Designing a minibinder against a molybdopterin synthase sulfur carrier subunit

The surface our binder covers is a largely hydrophobic patch of strands and loops, with the target's C-terminal tail on one side and a histidine and two arginines on another. The target is the molybdopterin synthase sulfur carrier subunit from a Verrucomicrobiota bacterium, and the binder has 66 residues. All structures and binding outcomes here are computed, and none has been measured.

Target sequence: MKSYKHNLANPLTSILSPSEAERRTNTNTMRIRVQFHAQLRDLVGMRELDVDIAEGATVHDLLEKIYAQQPALRPHNKSILIGVGVEFVDRNYKLKPGEEIAIMPPVQGG

Starting binder: EEEALRAIIPVIYRYFGADPEELEDPKTRILYIKRFKRSGISKERLAAAIGDPEDVDRVLKYLRAV

Here is the predicted structure of the unmutated complex.
């Protein structure tokens, strides 16, 4: 009856630190509502999509998440317009929590 | 101004193919108008699509402000 189990594996080595566990639980995300417009609605088969994304993410990061779910949209990456409120923004725009993002095709014309 | 919007909305349908429900949101209307400004459509083509000279003048003033 000489089992030595009082040292290593008990409390310290089997437990992640609280900070690392909290990082894994994704405490810094925000929800972005994406609205598809014009012919892009038919292309992706939906009018809107809610995306959970890290706080501090940019439009570029948002688009990459969308393309993972909607691959048909990726070939249009260079041409689509991204609207926030009443303004078009570039891919470097830093998203804010609760924002609604409009995705539109460009006007094709002369 | 509401009269300028009334004049430009039929043009938005004709050139952009937007569903009417997309244009119910004021913010969405402004984005479609700004997209339209970026398209490089000439004032002459816009005037022809609108028709009424007073409506053309209202729309052009509105587009300059937006």
């Amino acid at each position: 009856m000489k089992s030595y189990k009082h040292n290593l594996a008990n409390p310290l080595t089997s437990i992640l630190s609280p900070s690392e566990a909290e990082r894994r639980t994704n405490t810094n995300t925000m929800r972005i509502r994406v609205q598809f417009h014009a012919q892009l609605r038919d292309l992706v088969g939906m009018r809107e999509l809610d995306v959970d994304i890290a706080e501090g993410a940019t439009v570029h990061d948002l688009l990459e998440k969308i393309y993972a779910q909607q691959p048909a949209l990726r070939p249009h990456n260079k041409s689509i317009l991204i609207g926030v409120g009443v303004e078009f923004v570039d891919r470097n725009y830093k998203l804010k929590p609760g924002e609604e993002i409009a995705i539109m095709p460009p006007v094709q014309g002369g | 101004e509401e009269e300028a919007l009334r004049a430009i909305i039929p043009v938005i349908y004709r050139y952009f193919g937007a569903d009417p429900e997309e244009l119910e949101d004021p913010k969405t209307r402004i984005l479609y108008i700004k997209r339209f400004k970026r398209s490089g459509i000439s004032k002459e083509r816009l005037a022809a699509a609108i028709g009424d000279p007073e409506d053309v003048d209202r729309v052009l003033k509105y587009l300059r402000a937006v």

At the start, the binder's third helix lies across the patch, while its D19, E21 and E22 face the target's R41. Each step makes one or more changes to the template, meaning the best design so far. Changes always name binder residues.

1. Suppose we can only afford variants that improve binding. Does E22L+Y32H qualify? Prediction: it doesn't; binding goes down. In the template, E22 in the second helix forms a salt bridge with the target's R41 and hydrogen bonds to its H37 and the backbone of A38. Y32 in the third helix rests against the target's H37 and M104 and also bonds to that backbone. Leucine cannot make glutamate's polar interactions, and histidine offers less hydrophobic surface than tyrosine. The variant cannot be placed reliably on the target, and either change could be responsible.

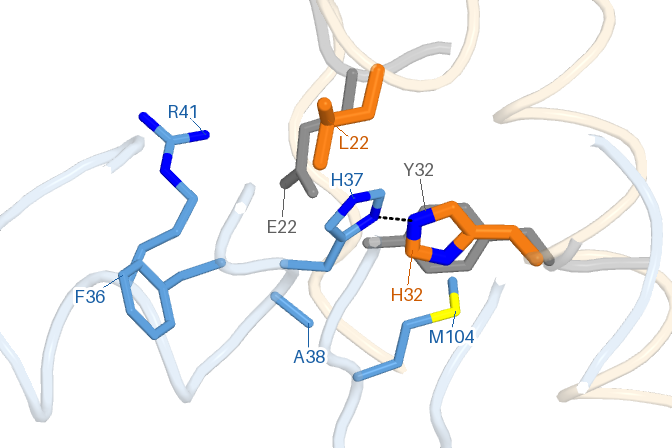
E22L+Y32H beside the target's H37, A38, R41 and M104, with old side chains gray, new ones orange and target residues blue. These views use one predicted model apiece and draw its polar contacts as dashes; the discussion ignores those that don't recur across predictions.

2. Does Y15F hold on to the target more tightly? Prediction: seemingly yes. This change removes a hydroxyl from a ring in the first helix. Neither ring makes steady contact with the target, so the contacts leave the gain unexplained. Y15F enters the template.

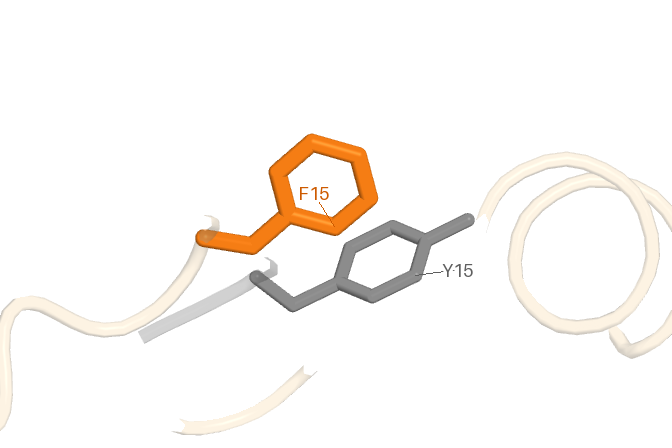
Y15F, with no target residue near enough to draw.

3. If we swap in E1S+Y32F+R35N, does the binder hold on any differently? Prediction: yes, it holds on better. F32 gives up tyrosine's hydrogen bond to the target's A38 but lies against H37, A38 and M104. N35, in the third helix, keeps arginine's contacts with the target's L81 and F88 and the hydrogen bond to the P105 backbone, while letting go of M104 and V107. The binder's F15 and F36 now reach V107, and position 1 stays off the interface. A compact, neutral residue at 35 may suit these hydrophobic surroundings, but we cannot divide the credit. All three changes carry forward.

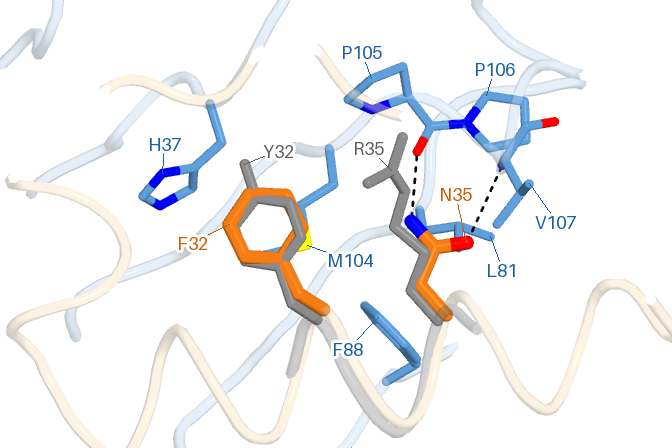
R35N and Y32F among the target's H37, L81, F88, M104 and P105.

4. Would ordering E21G+E22D+L31V give us a better binder? Prediction: no, a far worse one. In the template, E21 forms salt bridges with the target's R41 and R47, and L31 nestles among its G83, V86, E87, F88 and M104. Glycine removes a charge and tends to destabilize helices, aspartate shortens the reach of position 22, and valine probably fills less of the hydrophobic site. No dependable pose emerges, so these remain possible causes that we cannot separate.

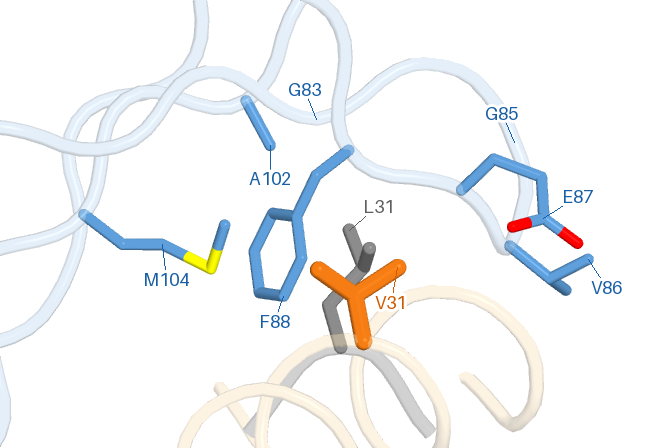
L31V with the target's G83, V86, E87, F88 and M104.

5. How should we tag F32Y+N35W+F36L: better, worse or tie? Prediction: worse, by a wide margin. These changes all lie in the third helix. Y32 keeps only the target's M104, and L36 loses V107. W35 retains asparagine's contacts and adds the target's P106 and V107, while the binder's K34 comes away from F88. The bulky indole may be nudging the helix out of place, though this combination cannot single it out.

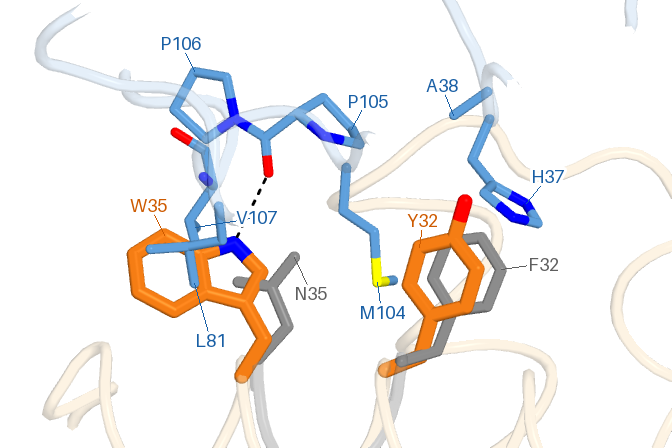
N35W and F32Y near the target's H37, A38, L81, M104 and P105 to V107.

6. Is F32L a good idea or a bad idea for binding? Prediction: neither, really; binding holds steady. Leucine keeps the target's M104 but no longer reaches H37 or A38. Elsewhere, the binder's F16 gains M104 and P105, its K27 gains G85, and its F15 loses V107. These shifts may offset one another, and an aromatic ring seems optional at 32. The template keeps F32.

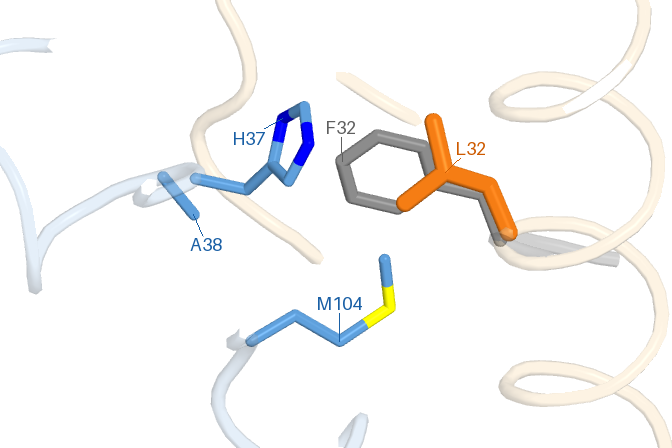
F32L next to the target's H37, A38 and M104.

7. Does F36L alone earn a place in our budget? Prediction: it does; binding goes up. Phenylalanine sat against the target's V107, which leucine only grazes. However, the binder's F16 now meets P106, and its R45, in the fourth helix, hydrogen bonds to the backbone of Q108. The smaller side chain may let the target's tail settle closer. F36L joins the template, and the loss in step 5 now points more toward the other two changes.

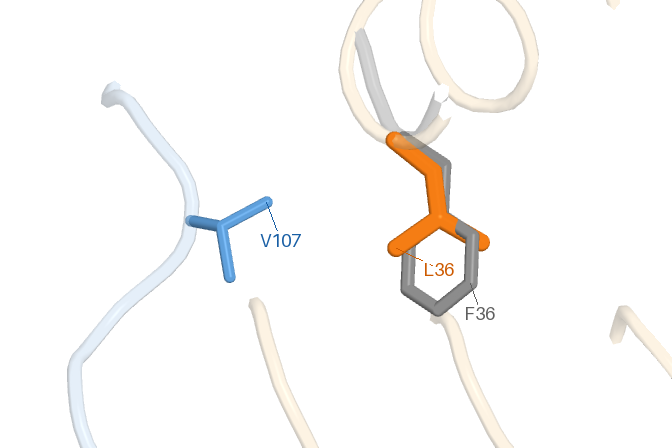
F36L beside the target's V107.

8. Does F15L+E22Q grip the target more tightly? Prediction: seemingly not; its grip loosens. L15 loses the contact that F15 made with the target's V107. Q22 preserves the hydrogen bonds to the target's H37 and A38, but a neutral amide cannot form the salt bridge with R41. Either the missing charge or the missing ring could account for the decline.

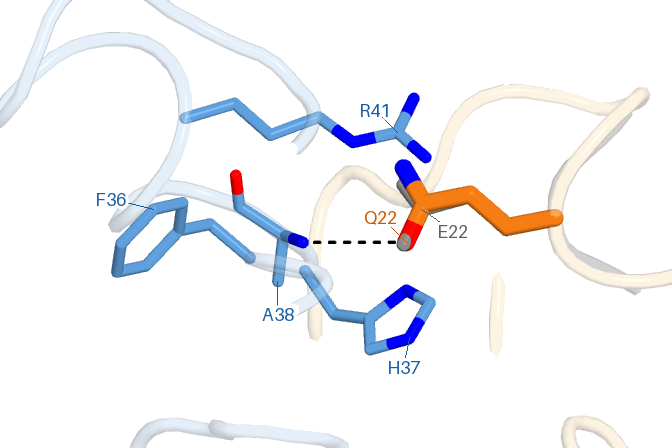
E22Q with the target's F36, H37, A38 and R41.

9. Does swapping in K27N+L31T+L36G alter the binder's hold? Prediction: yes, it loses much of its hold. In the template, K27 leans on the target's V86 and L31 occupies the hydrophobic site next to it. Asparagine is shorter than lysine, threonine brings a hydroxyl into that site, and glycine at 36 could loosen the third helix. The model finds no trustworthy placement. As in step 4, a smaller residue at 31 accompanies a large loss, though again with other changes.

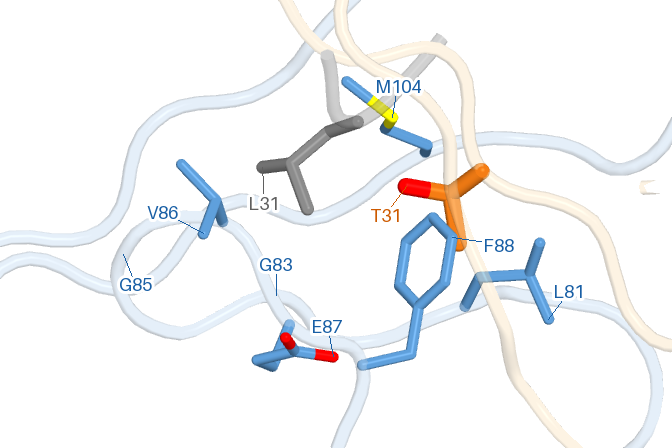
L31T, laid onto the earlier design's pose, among the target's G83, V86, E87, F88 and M104.

10. Would D19P+R45W be a better binder to order? Prediction: no, a worse one. Proline in the loop after the first helix removes D19's salt bridge with the target's R41, and the binder's E21 also loses its bridges to R41 and R47. W45 makes no lasting contact, whereas arginine bonded to the target's Q108 backbone. The binder's A18 newly touches A38, but that apparently does not repay the polar interactions lost at both sites.

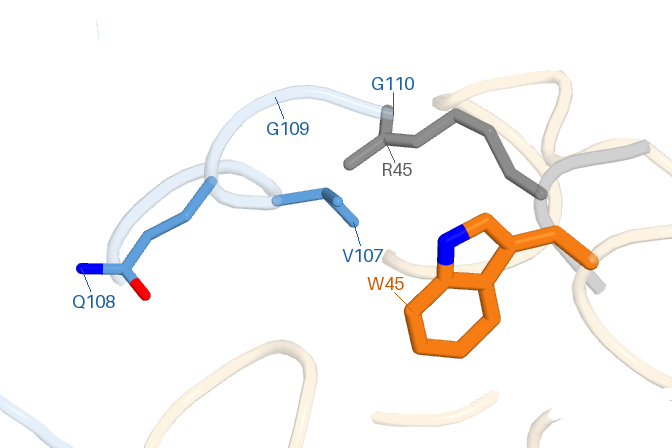
R45W beside the target's tail, V107 to G110.

11. Which tag fits N35H: better, worse or tie? Prediction: much worse. Histidine keeps the target's L81 and F88 and the hydrogen bond to P105, and even adds P106. The contacts therefore do not explain the drop. Since tryptophan also reached P106 in a variant that fared badly, we might infer that a rigid ring fits poorly here.

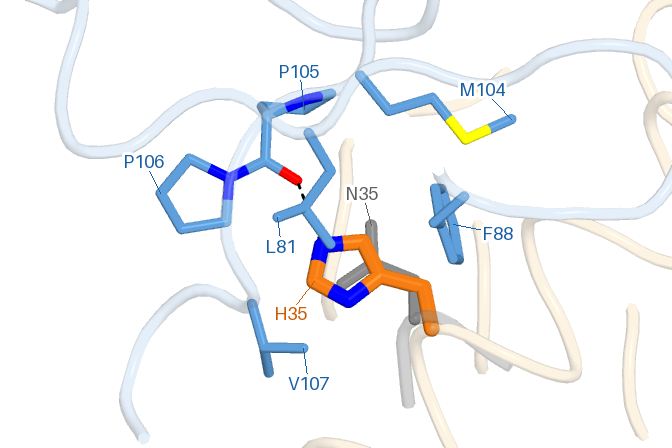
N35H among the target's L81, F88, P105 and P106.

12. What about A7M, good idea or bad? Prediction: neither; binding is essentially unchanged. Position 7 is in the first helix, and neither alanine nor the longer methionine engages the target. The template stays as it is.

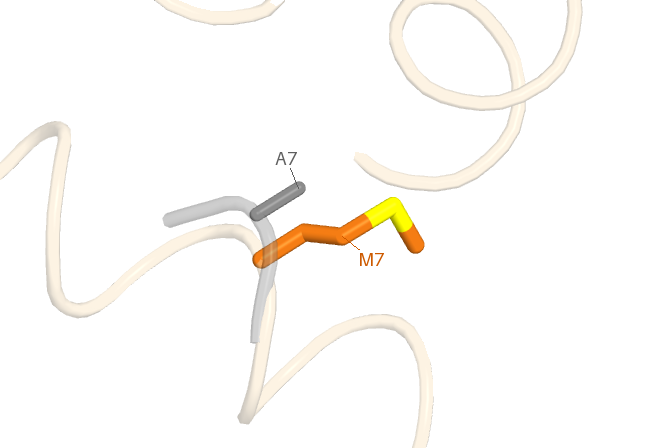
A7M, with no target residue within drawing distance.

13. If we pay only for improvements, does D19E+L63I qualify? Prediction: it qualifies; binding rises. Aspartate paired with the target's R41, and the longer glutamate pairs with both R41 and R47. In exchange, the binder's E21 gives up R47 and its F32 gives up H37. Position 63, in the fifth helix, is off the interface with either residue. Glutamate's reach is a plausible explanation, but an indirect effect of L63I cannot be excluded. Both changes enter the template.

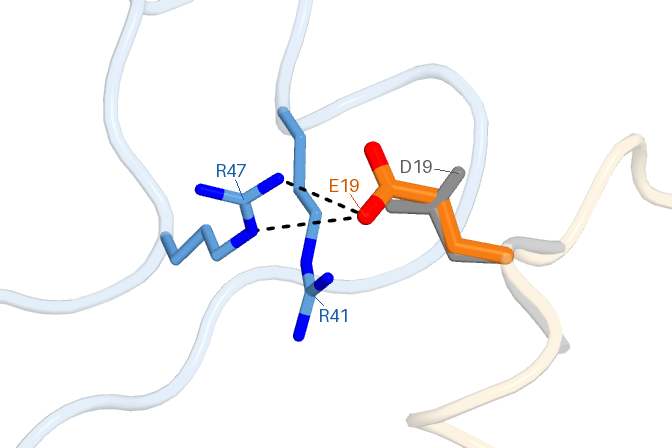
D19E facing the target's R41 and R47.

14. Does N35M hold the target more firmly? Prediction: seemingly not; the hold weakens. Methionine touches the target's F88, M104, P105 and V107, but loses L81 and the hydrogen bond to P105. The binder's K27 gains G85 and its S39 gains a backbone hydrogen bond with G110, while its F16, L31 and K34 lose V107, M104 and F88, respectively. Taken with arginine, tryptophan and histidine, this suggests that position 35 prefers a side chain that is both small and able to donate a hydrogen bond.

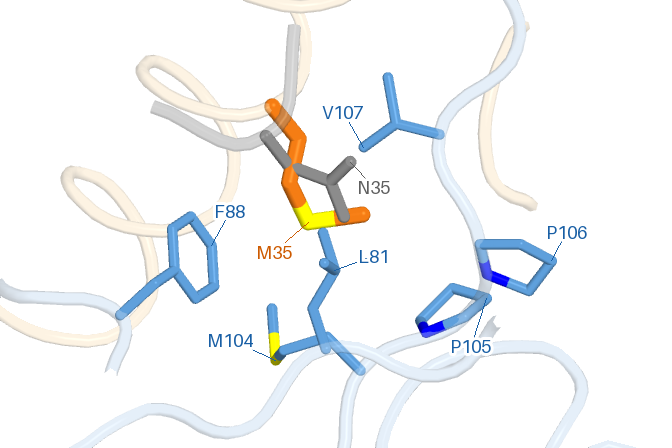
N35M with the target's L81, F88, M104, P105 and V107.

15. With I30L swapped in, does the binder hold on any differently? Prediction: not really; much the same as before. Both isomers rest on the target's V86 from the third helix, so the branching of this hydrophobic side chain seems to matter little. The template keeps I30.

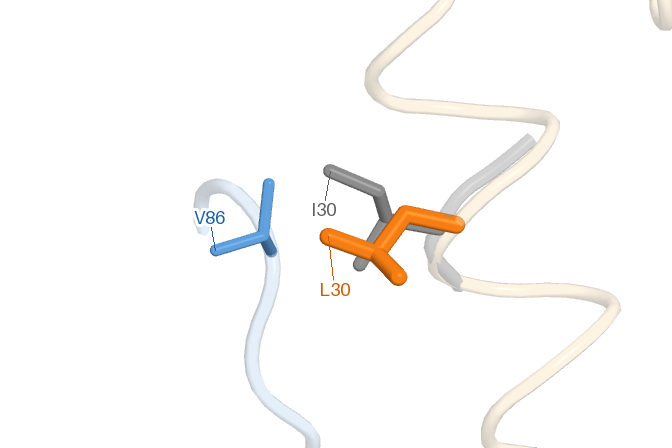
I30L against the target's V86.

16. Would ordering E2P get us a better binder? Prediction: no, an equivalent one. Neither residue has a steady contact with the target, and proline is often tolerated at the very start of a helix. The template keeps E2.

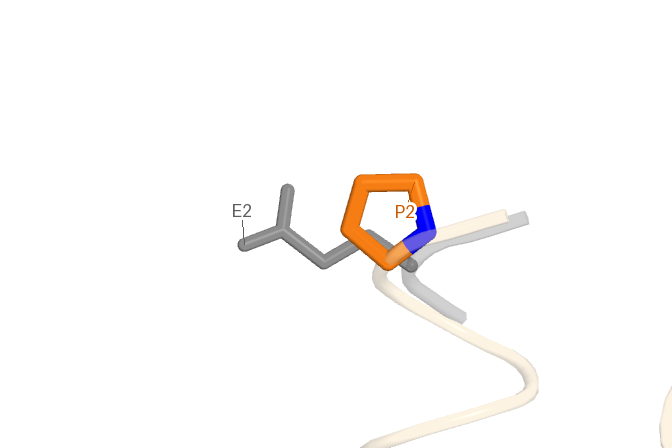
E2P, with no target residue close enough to show.

The best design is the template from step 13, carrying E1S+Y15F+D19E+Y32F+R35N+F36L+L63I. It is predicted to bind far better than the starting design, and its interface is modelled with confidence.

Final binder: SEEALRAIIPVIYRFFGAEPEELEDPKTRILFIKNLKRSGISKERLAAAIGDPEDVDRVLKYIRAV

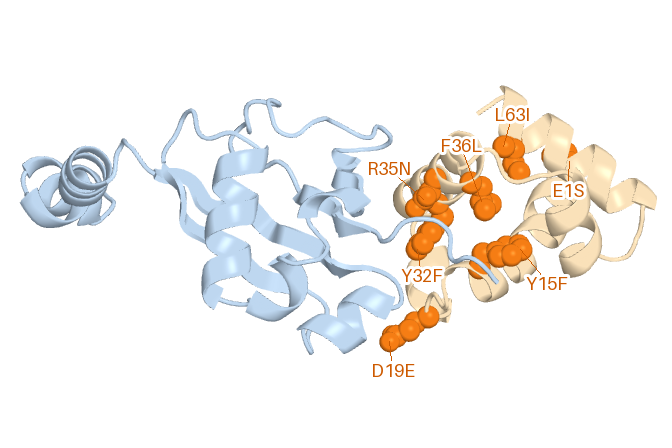
The whole final complex, with the target pale blue, the binder pale orange and side chains that differ from the start as orange spheres.

So what does this target want? The predictions favor a third helix that lays hydrophobic side chains on the central patch: leucine at 31, isoleucine or leucine at 30, and phenylalanine or leucine at 32. Asparagine is the preferred residue tried at 35, where it bonds to the target's P105 backbone. Along the same helix, K27 meets the target's V86, K34 pairs with its E87, and R38 covers its F88.

Toward the target's R41 and R47, the predictions favor an acidic cluster of glutamates at 19, 21 and 22, with E22 also bonding to H37 and A38. Along the target's tail, the binder's F16 and S39 meet V107 and its R45 bonds to the backbone of Q108 and G109. Leucine is favored over phenylalanine at 36, and phenylalanine over tyrosine at 15.

The clearest things to avoid are histidine and methionine at 35, and probably tryptophan too. Shrinking L31, stripping charge from the acidic cluster and replacing R45 also look unfavorable, although those changes were only modelled in combination with others.